Biochemist: This site on the archaeal UPF0146 protein MNV_470015 mixes acidic side chains and exposed loop backbone with hydrophobic patches. How does a nanobody cover the greasy parts while making up for the water it strips from the polar ones?

The target: MIQDYKDLAEYILENYRKKVVEVGVGSLPQVALLLKDVMDVVVTDVSEQEHEGVRFCRDDIFSPDMSIYKGASLIYSIRPPIDIQEAIARVAKEVGADLIIRPFGNEKADLGCVYNNCKLLNYKKARFYLYRTVT

The starting nanobody: EVQLVESGGGLVQAGGSLRLSCAASGRTFSDYVTGWFRQAPGKERTFVARIKWDGGSTYYADSVKGRFTISRDNAKNTVYLQMNSLKPEDTAIYYCAARRERDSRNYQYYWGQGTQVTVSS

Predicted complex (target, then binder):
């Protein structure tokens, strides 16, 4: 198991409650599996997939079913393509969730048109961008 | 492997229009997403618009919504960006890019060379 995913999950468990949603989960829901027994976790991807042990909803973030995201305290995405990051951010802002983007390399979108509160965090071995709706 | 070539950039006065073209060559797949990005001097490259190759669905950045239209012609293997009501802040190098459509963590962008758009006040 990759240690930075364990540390990201620990950060989420310490700072968020109730419902969280992962966008673009891919084939291995490593973070979501660490959260599922403590939080209401939903994982999503544009492609239909099976993820035993984690609740999965197929969804296109560019034409989202908002009921998936309603009530989330956090939306997070691991290594999302640049073009989907603005769409994720709009969904997160609409439902009042904070947003975590853990990018692939330097592939980070400028989300200043959606969020004006962004921090790069280093939590143990996890390095990610946190976008907050409020202080 | 896909190669992308942009064309149609130029100098235009504020309020004017331009149409950019992105011609694709090489292997294309029905699950590609093609989009436009732009980079103003001294700034990061930002998202403008995207279109699904096989379904035609579109998405726009808020800064261009209602003014820009992305479209495709599959027979010509070409994606277009119609830019109307241009503003000086639209001045940038415009890049066409394509990737396989997956929210997965394993993707690759194919980038064009860029075409300059300059909007004078």
């Amino acid at each position: 198991m990759i240690q930075d995913y364990k540390d990201l999950a620990e950060y989420i468990l310490e700072n968020y409650r109730k419902k969280v949603v992962e966008v673009g989960v891919g084939s291995l829901p490593q973070v979501a599996l660490l959260l599922k027994d403590v939080m209401d976790v939903v994982v999503t991807d544009v492609s239909e997939q099976e993820h035993e042990g984690v609740r999965f909803c197929r969804d296109d973030i560019f034409s989202p079913d908002m009921s998936i995201y309603k009530g989330a305290s956090l939306i997070y995405s691991i290594r999302p393509p640049i073009d989907i990051q603005e769409a994720i951010a709009r969904v997160a802002k609409e439902v009042g969730a904070d947003l975590i983007i853990r990018p692939f390399g330097n592939e980070k979108a400028d989300l200043g048109c959606v969020y004006n509160n962004c921090k790069l965090l280093n939590y143990k071995k996890a390095r990610f961008y946190l976008y907050r709706t409020v202080t | 492997e896909v190669q992308l070539v942009e064309s149609g950039g130029g100098l235009v006065q504020a309020g004017g229009s331009l149409r950019l073209s992105c011609a694709a060559s090489g292997r294309t797949f029905s699950d590609y997403v093609t989009g436009w990005f732009r980079q103003a001097p001294g700034k990061e490259r930002t998202f403008v618009a995207r279109i699904k190759w096989d379904g035609g669905s579109t998405y726009y950045a808020d800064s261009v919504k209602g003014r820009f239209t992305i479209s495709r012609d599959n027979a010509k293997n070409t994606v277009y960006l119609q830019m109307n009501s241009l503003k000086p802040e639209d001045t940038a190098i415009y890049y066409c890019a394509a990737r396989r459509e997956r929210d997965s963590r394993n993707y690759q962008y194919y980038w064009g060379q860029g075409t300059q758009v300059t909007v004078s006040s």

Structural biologist: The structures and binding effects I describe are model predictions, not experimental findings. Numbering runs sequentially along each chain, without an antibody scheme.

Biochemist: The binder's Asp103, in CDR3, sits near the like charge of target Asp45. Would Asp103Leu be a step backward?

Structural biologist: Yes, predicted binding worsens, and no reliable pose emerges. Removing the charge apparently isn't enough; leucine may suit this polar spot poorly.

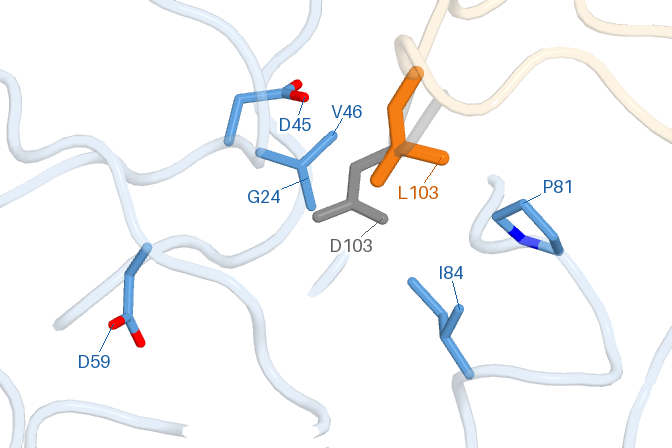
Asp103Leu, old side chain gray and new orange, with target Asp45 and Val46 in blue. The close-ups each come from a single predicted structure, whose polar contacts are dashed; the text goes by what most predictions agree on, which may be fewer bonds.

Biochemist: Binder Tyr109 rests on target Pro81 and hydrogen-bonds to Asp83 and the Ile82 and Asp83 backbone. Tell me what Asp103Asn/Tyr109Val does to affinity.

Structural biologist: It lowers predicted affinity sharply, leaving the pose uncertain. Valine cannot supply those hydrogen bonds, though either change could be responsible.

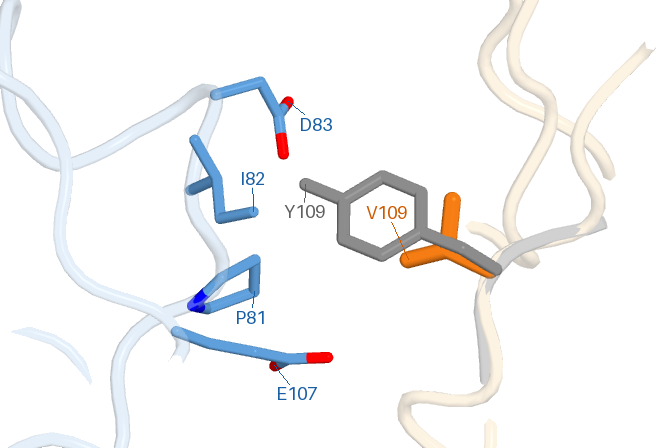
Tyr109Val, overlaid on the earlier pose, with target Pro81 and Asp83.

Biochemist: Binder Arg105 forms a salt bridge with target Glu22, bonds to the Val25 and Leu28 backbone, and touches Ile78 and Arg79. Does Arg105Gly improve binding, or is it a liability?

Structural biologist: It's a predicted liability, with no dependable pose. Glycine presumably gives up that whole network.

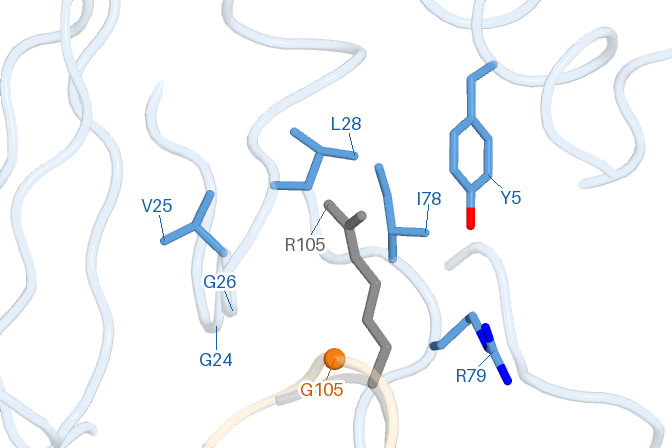
Arg105Gly with target Val25, Leu28 and Ile78.

Biochemist: Binder Tyr59, in CDR2, lies against target Phe62 and Ala87. Does Tyr59Asn reduce affinity?

Structural biologist: Yes, computed affinity drops steeply, and the placement is unclear. Phe62 may need a ring to lean on.

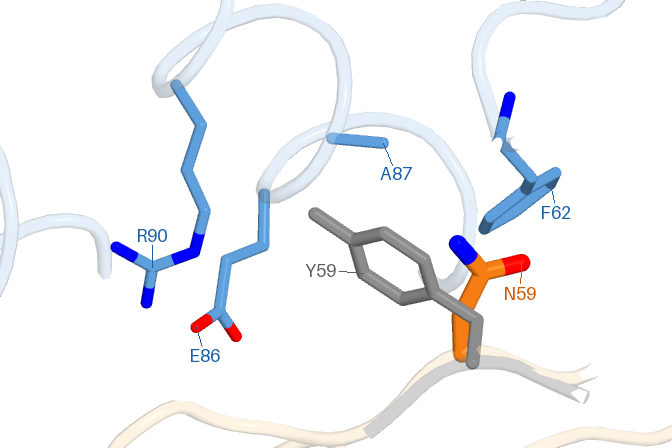
Tyr59Asn, overlaid on the earlier pose, with target Phe62 and Ala87.

Biochemist: At that same contact, does Tyr59Trp make a weaker binder?

Structural biologist: Yes, far weaker in the prediction, with no settled pose. The double ring may be too bulky.

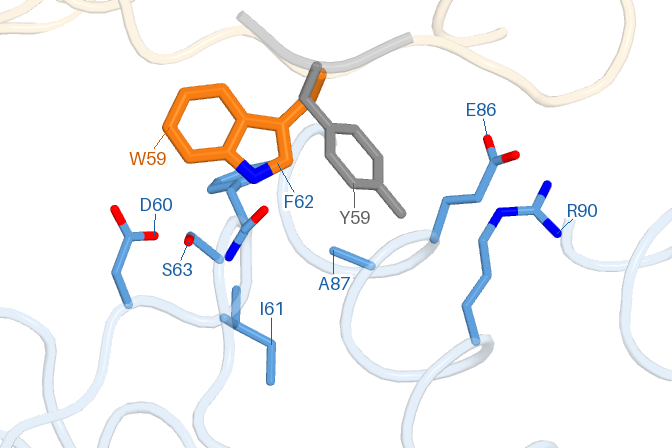
Tyr59Trp, overlaid on the earlier pose, with target Phe62 and Ala87.

Biochemist: Would Tyr59His, again beside target Phe62 and Ala87, be a step backward?

Structural biologist: No, a predicted step forward, and it becomes the best design so far. Histidine keeps Phe62 and loses Ala87. Elsewhere, binder Arg50, Tyr109 and Trp111 gain packing against target Asp83, Glu107 and Ile82 respectively, and binder Glu101 no longer sits close to target Asp60. A compact ring may let the surfaces settle together.

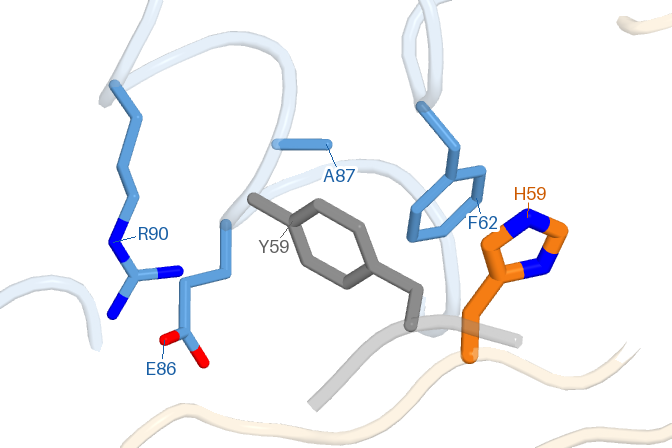
Tyr59His with target Phe62 and Ala87.

Biochemist: In that design, binder Arg50 touches target Phe62 and pairs with Asp83, which also hydrogen-bonds to binder Tyr109. What does Arg50Lys/Tyr109Asn do to affinity?

Structural biologist: It greatly lowers modelled affinity, and the pose is unreliable. The charge survives, but shorter side chains may miss Asp83.

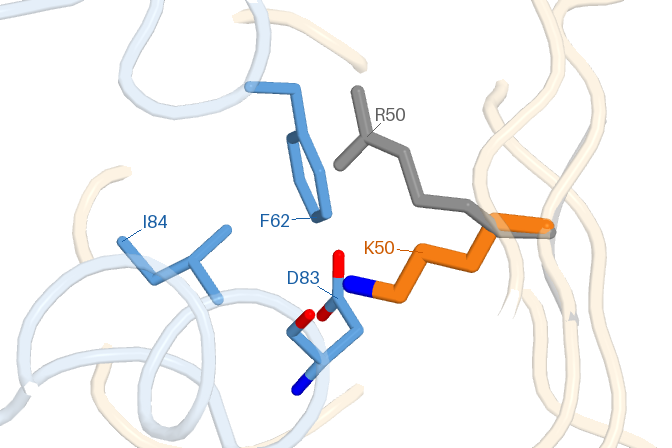
Arg50Lys, overlaid on the earlier pose, with target Phe62 and Asp83.

Biochemist: Binder Ser104 touches target Gly24 and bonds to Asp45, while binder Tyr109 holds target Asp83. Does Ser104Ala/Tyr109Asp help or hurt?

Structural biologist: It's predicted to hurt badly, with no clear pose. Losing a hydroxyl and putting an acid near Asp83 could both contribute.

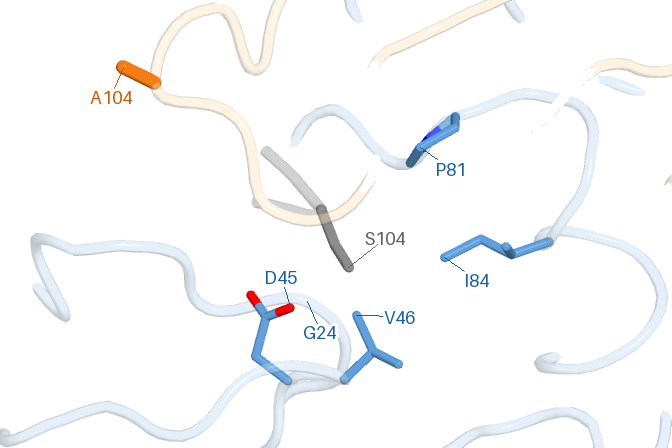
Ser104Ala, overlaid on the earlier pose, with target Gly24 and Asp45.

Biochemist: Binder Asp103 and Ser104 both adjoin target Asp45. Does Asp103Ser/Ser104Asn reduce affinity?

Structural biologist: No, predicted affinity increases, and both changes join His59 in the best design so far. Ser103 hydrogen-bonds to Asp45; Asn104 keeps a backbone bond to it and packs against target Pro81 and Ile84. Binder Asn106 gains a bond to target Ser27's backbone, while binder Arg105 trades its target Leu28 bond for contact with Gly26. Replacing repulsion with a hydrogen bond probably helps, though neither change is isolated.

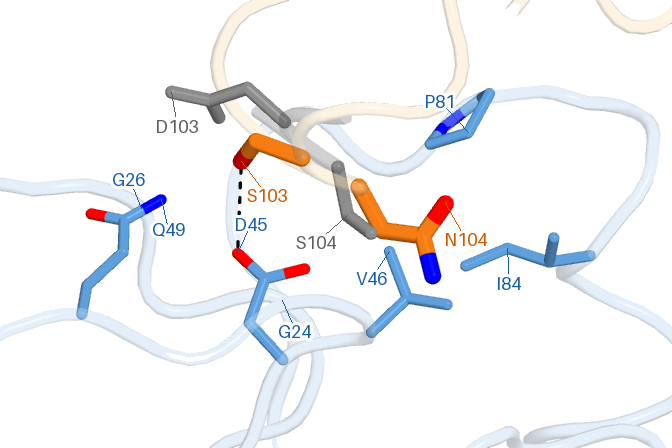
Asp103Ser/Ser104Asn with target Asp45, Pro81 and Ile84.

Biochemist: Binder Tyr107 lies on target Pro80 and Pro81, bonding to Glu107 and the Arg79 and Pro80 backbone. Binder Tyr109 shares target Pro81. Does Tyr107Phe/Tyr109Ser weaken binding?

Structural biologist: Yes, predicted binding is far weaker, with no trustworthy pose. Both tyrosines' hydrogen bonds are probably lost.

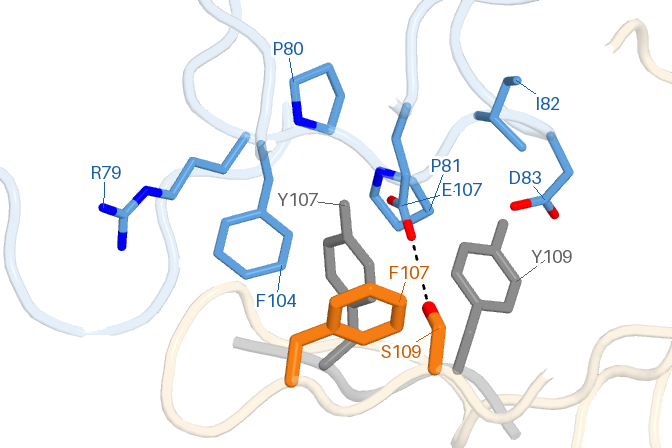
Tyr107Phe/Tyr109Ser with target Pro80, Pro81 and Asp83.

Biochemist: Binder Arg50 and Tyr109 both engage target Asp83. Would Arg50Glu/Tyr109Gly be a setback?

Structural biologist: Yes, a large predicted one, and the placement is doubtful. Glutamate probably repels Asp83, and glycine leaves no ring for packing.

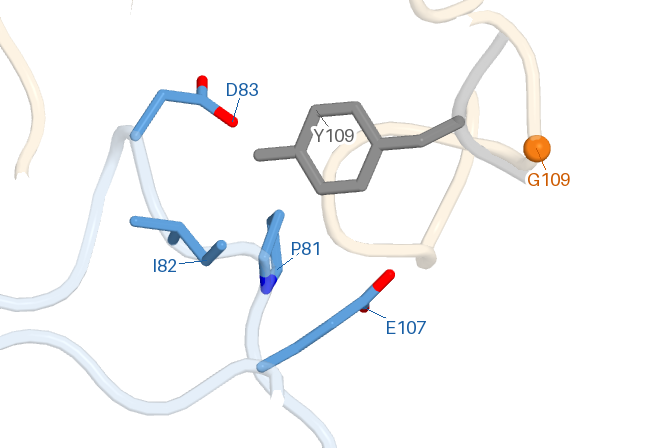
Tyr109Gly, overlaid on the earlier pose, with target Pro81 and Asp83.

Biochemist: Binder Ser103 bonds to target Asp45, and binder Tyr107 covers the target's proline pair. Tell me what Ser103Asn/Tyr107Arg does to affinity.

Structural biologist: Expected affinity falls a long way, with no convincing pose. Arginine may fit the prolines poorly despite the nearby acids, but Asn103 could share the blame.

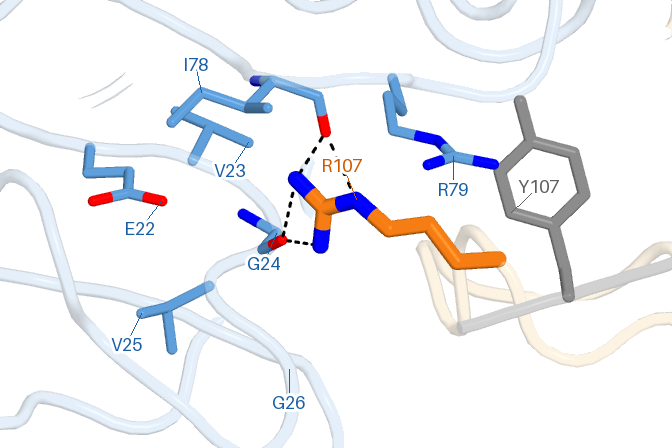
Tyr107Arg with target Glu22, Ile78 and Arg79.

Biochemist: Binder Tyr107 hydrogen-bonds to the target's backbone and Glu107. Is Tyr107Phe alone an improvement or a liability?

Structural biologist: A severe predicted liability. The ring still meets the prolines and also touches target Gly24, Arg79 and Ile84, but its hydrogen bonds vanish, and binder Asn104, Asn106 and Tyr109 lose contacts. Packing apparently cannot replace the hydroxyl.

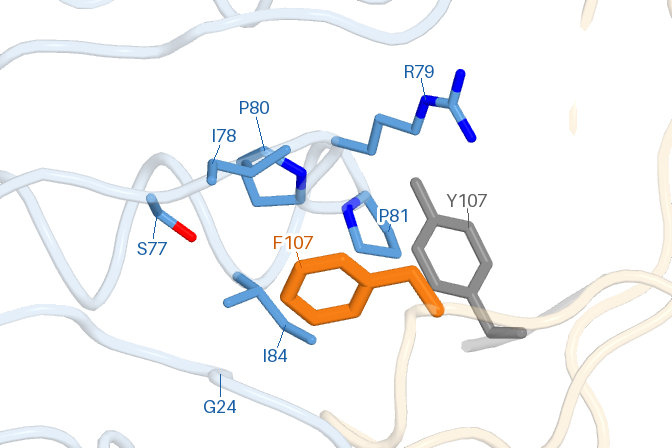
Tyr107Phe with target Arg79, Pro80 and Pro81.

Biochemist: Binder His59 touches target Phe62, and binder Ser103 bonds to target Asp45. Does His59Trp/Ser103Asn reduce affinity?

Structural biologist: Yes, computed affinity decreases greatly. The pose shifts: Trp59 lands on target Ile82 and Asp83, which binder Phe37 leaves, and Asn103 only grazes target Val46. Binder Glu44 loses its salt bridge to target Lys108. Tryptophan again looks too large, although both changes may matter.

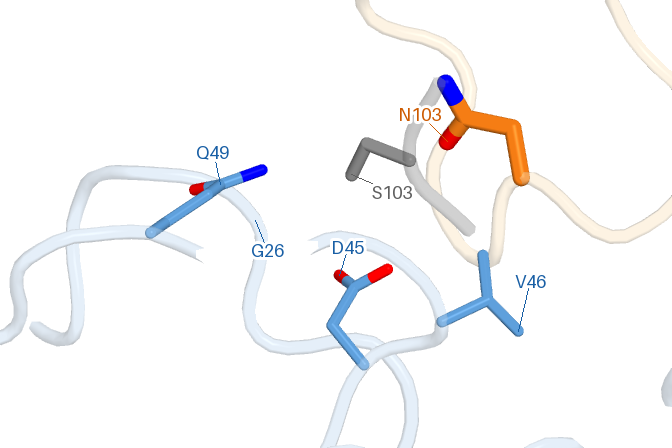
Ser103Asn with target Asp45 and Val46.

Biochemist: Binder Tyr107 and Tyr109 bond along the target backbone around Pro81. Does Tyr107Arg/Tyr109Phe make a weaker binder?

Structural biologist: Yes, much weaker as modelled, and the pose is unresolved. Losing both hydroxyls and one ring is a plausible cause.

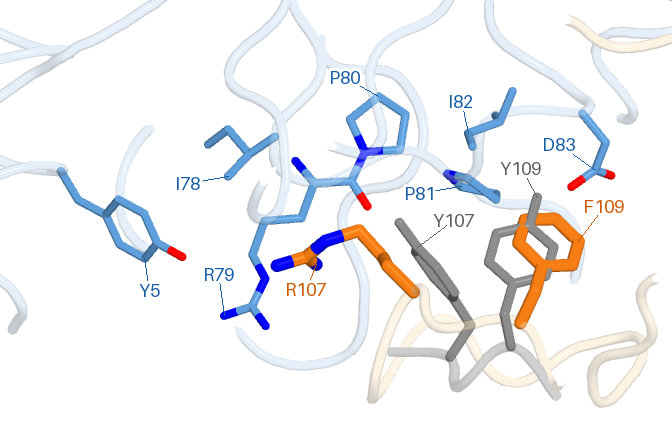
Tyr107Arg/Tyr109Phe, overlaid on the earlier pose, with target Pro80, Pro81 and Asp83.

Biochemist: Would Tyr107Leu, replacing the binder's ring on the target prolines, be a step backward?

Structural biologist: Yes, predicted binding worsens greatly, without a credible pose. Leucine offers neither ring nor hydroxyl, so hydrophobicity alone seems insufficient.

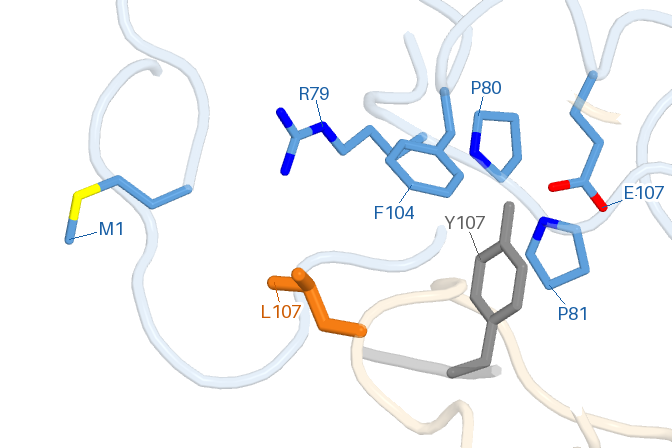
Tyr107Leu with target Pro80, Pro81 and Glu107.

Biochemist: Binder Asn104 touches target Pro81 and Ile84, and its backbone bonds to target Asp45. What does Asn104Gly do to affinity?

Structural biologist: It lowers predicted affinity sharply, leaving the new contacts uncertain. Glycine could keep the backbone bond, so lost packing or a floppier loop may be responsible.

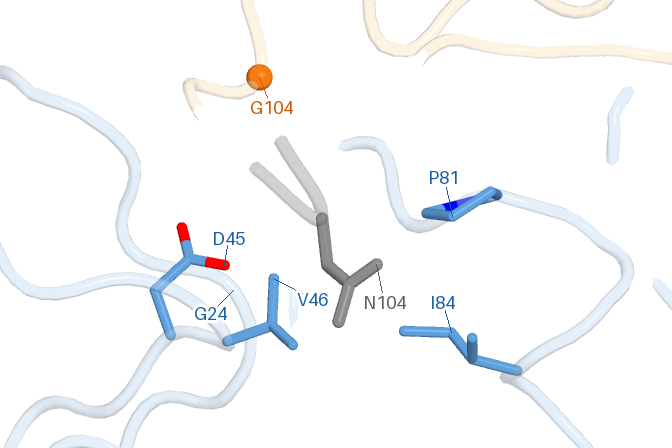
Asn104Gly, overlaid on the earlier pose, with target Asp45, Pro81 and Ile84.

Biochemist: Which design is best overall?

Structural biologist: The one carrying Tyr59His/Asp103Ser/Ser104Asn. It is predicted to bind far better than the start, with a confidently modelled interface.

Its sequence: EVQLVESGGGLVQAGGSLRLSCAASGRTFSDYVTGWFRQAPGKERTFVARIKWDGGSTHYADSVKGRFTISRDNAKNTVYLQMNSLKPEDTAIYYCAARRERSNRNYQYYWGQGTQVTVSS

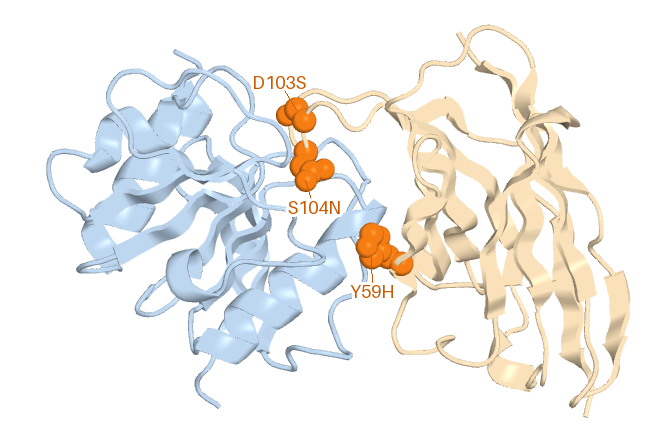
The final complex, target pale blue and binder pale orange, with Tyr59His/Asp103Ser/Ser104Asn as orange spheres.

Biochemist: So what does this target want from a binder?

Structural biologist: The predictions favor side chains that both pack and hydrogen-bond. Binder Tyr107 and Tyr109 do this along target Arg79 to Asp83. The case for Tyr107's hydroxyl is direct, whereas Tyr109 only ever changes alongside another residue. Arginines meet the acids: binder Arg105 pairs with target Glu22, and binder Arg50 and Arg99 with target Asp83. The binder's framework Phe37, Phe47 and Trp111 cover the patch at target Ile82 and Asp83.

They also favor a compact ring at binder position 59 against target Phe62, and the neutral, polar binder pair Ser103 and Asn104 beside target Asp45. They argue against tryptophan or asparagine at binder position 59, leucine at 103, glycine at 104 or 105, replacing either of those tyrosines, and probably any acid facing target Asp83.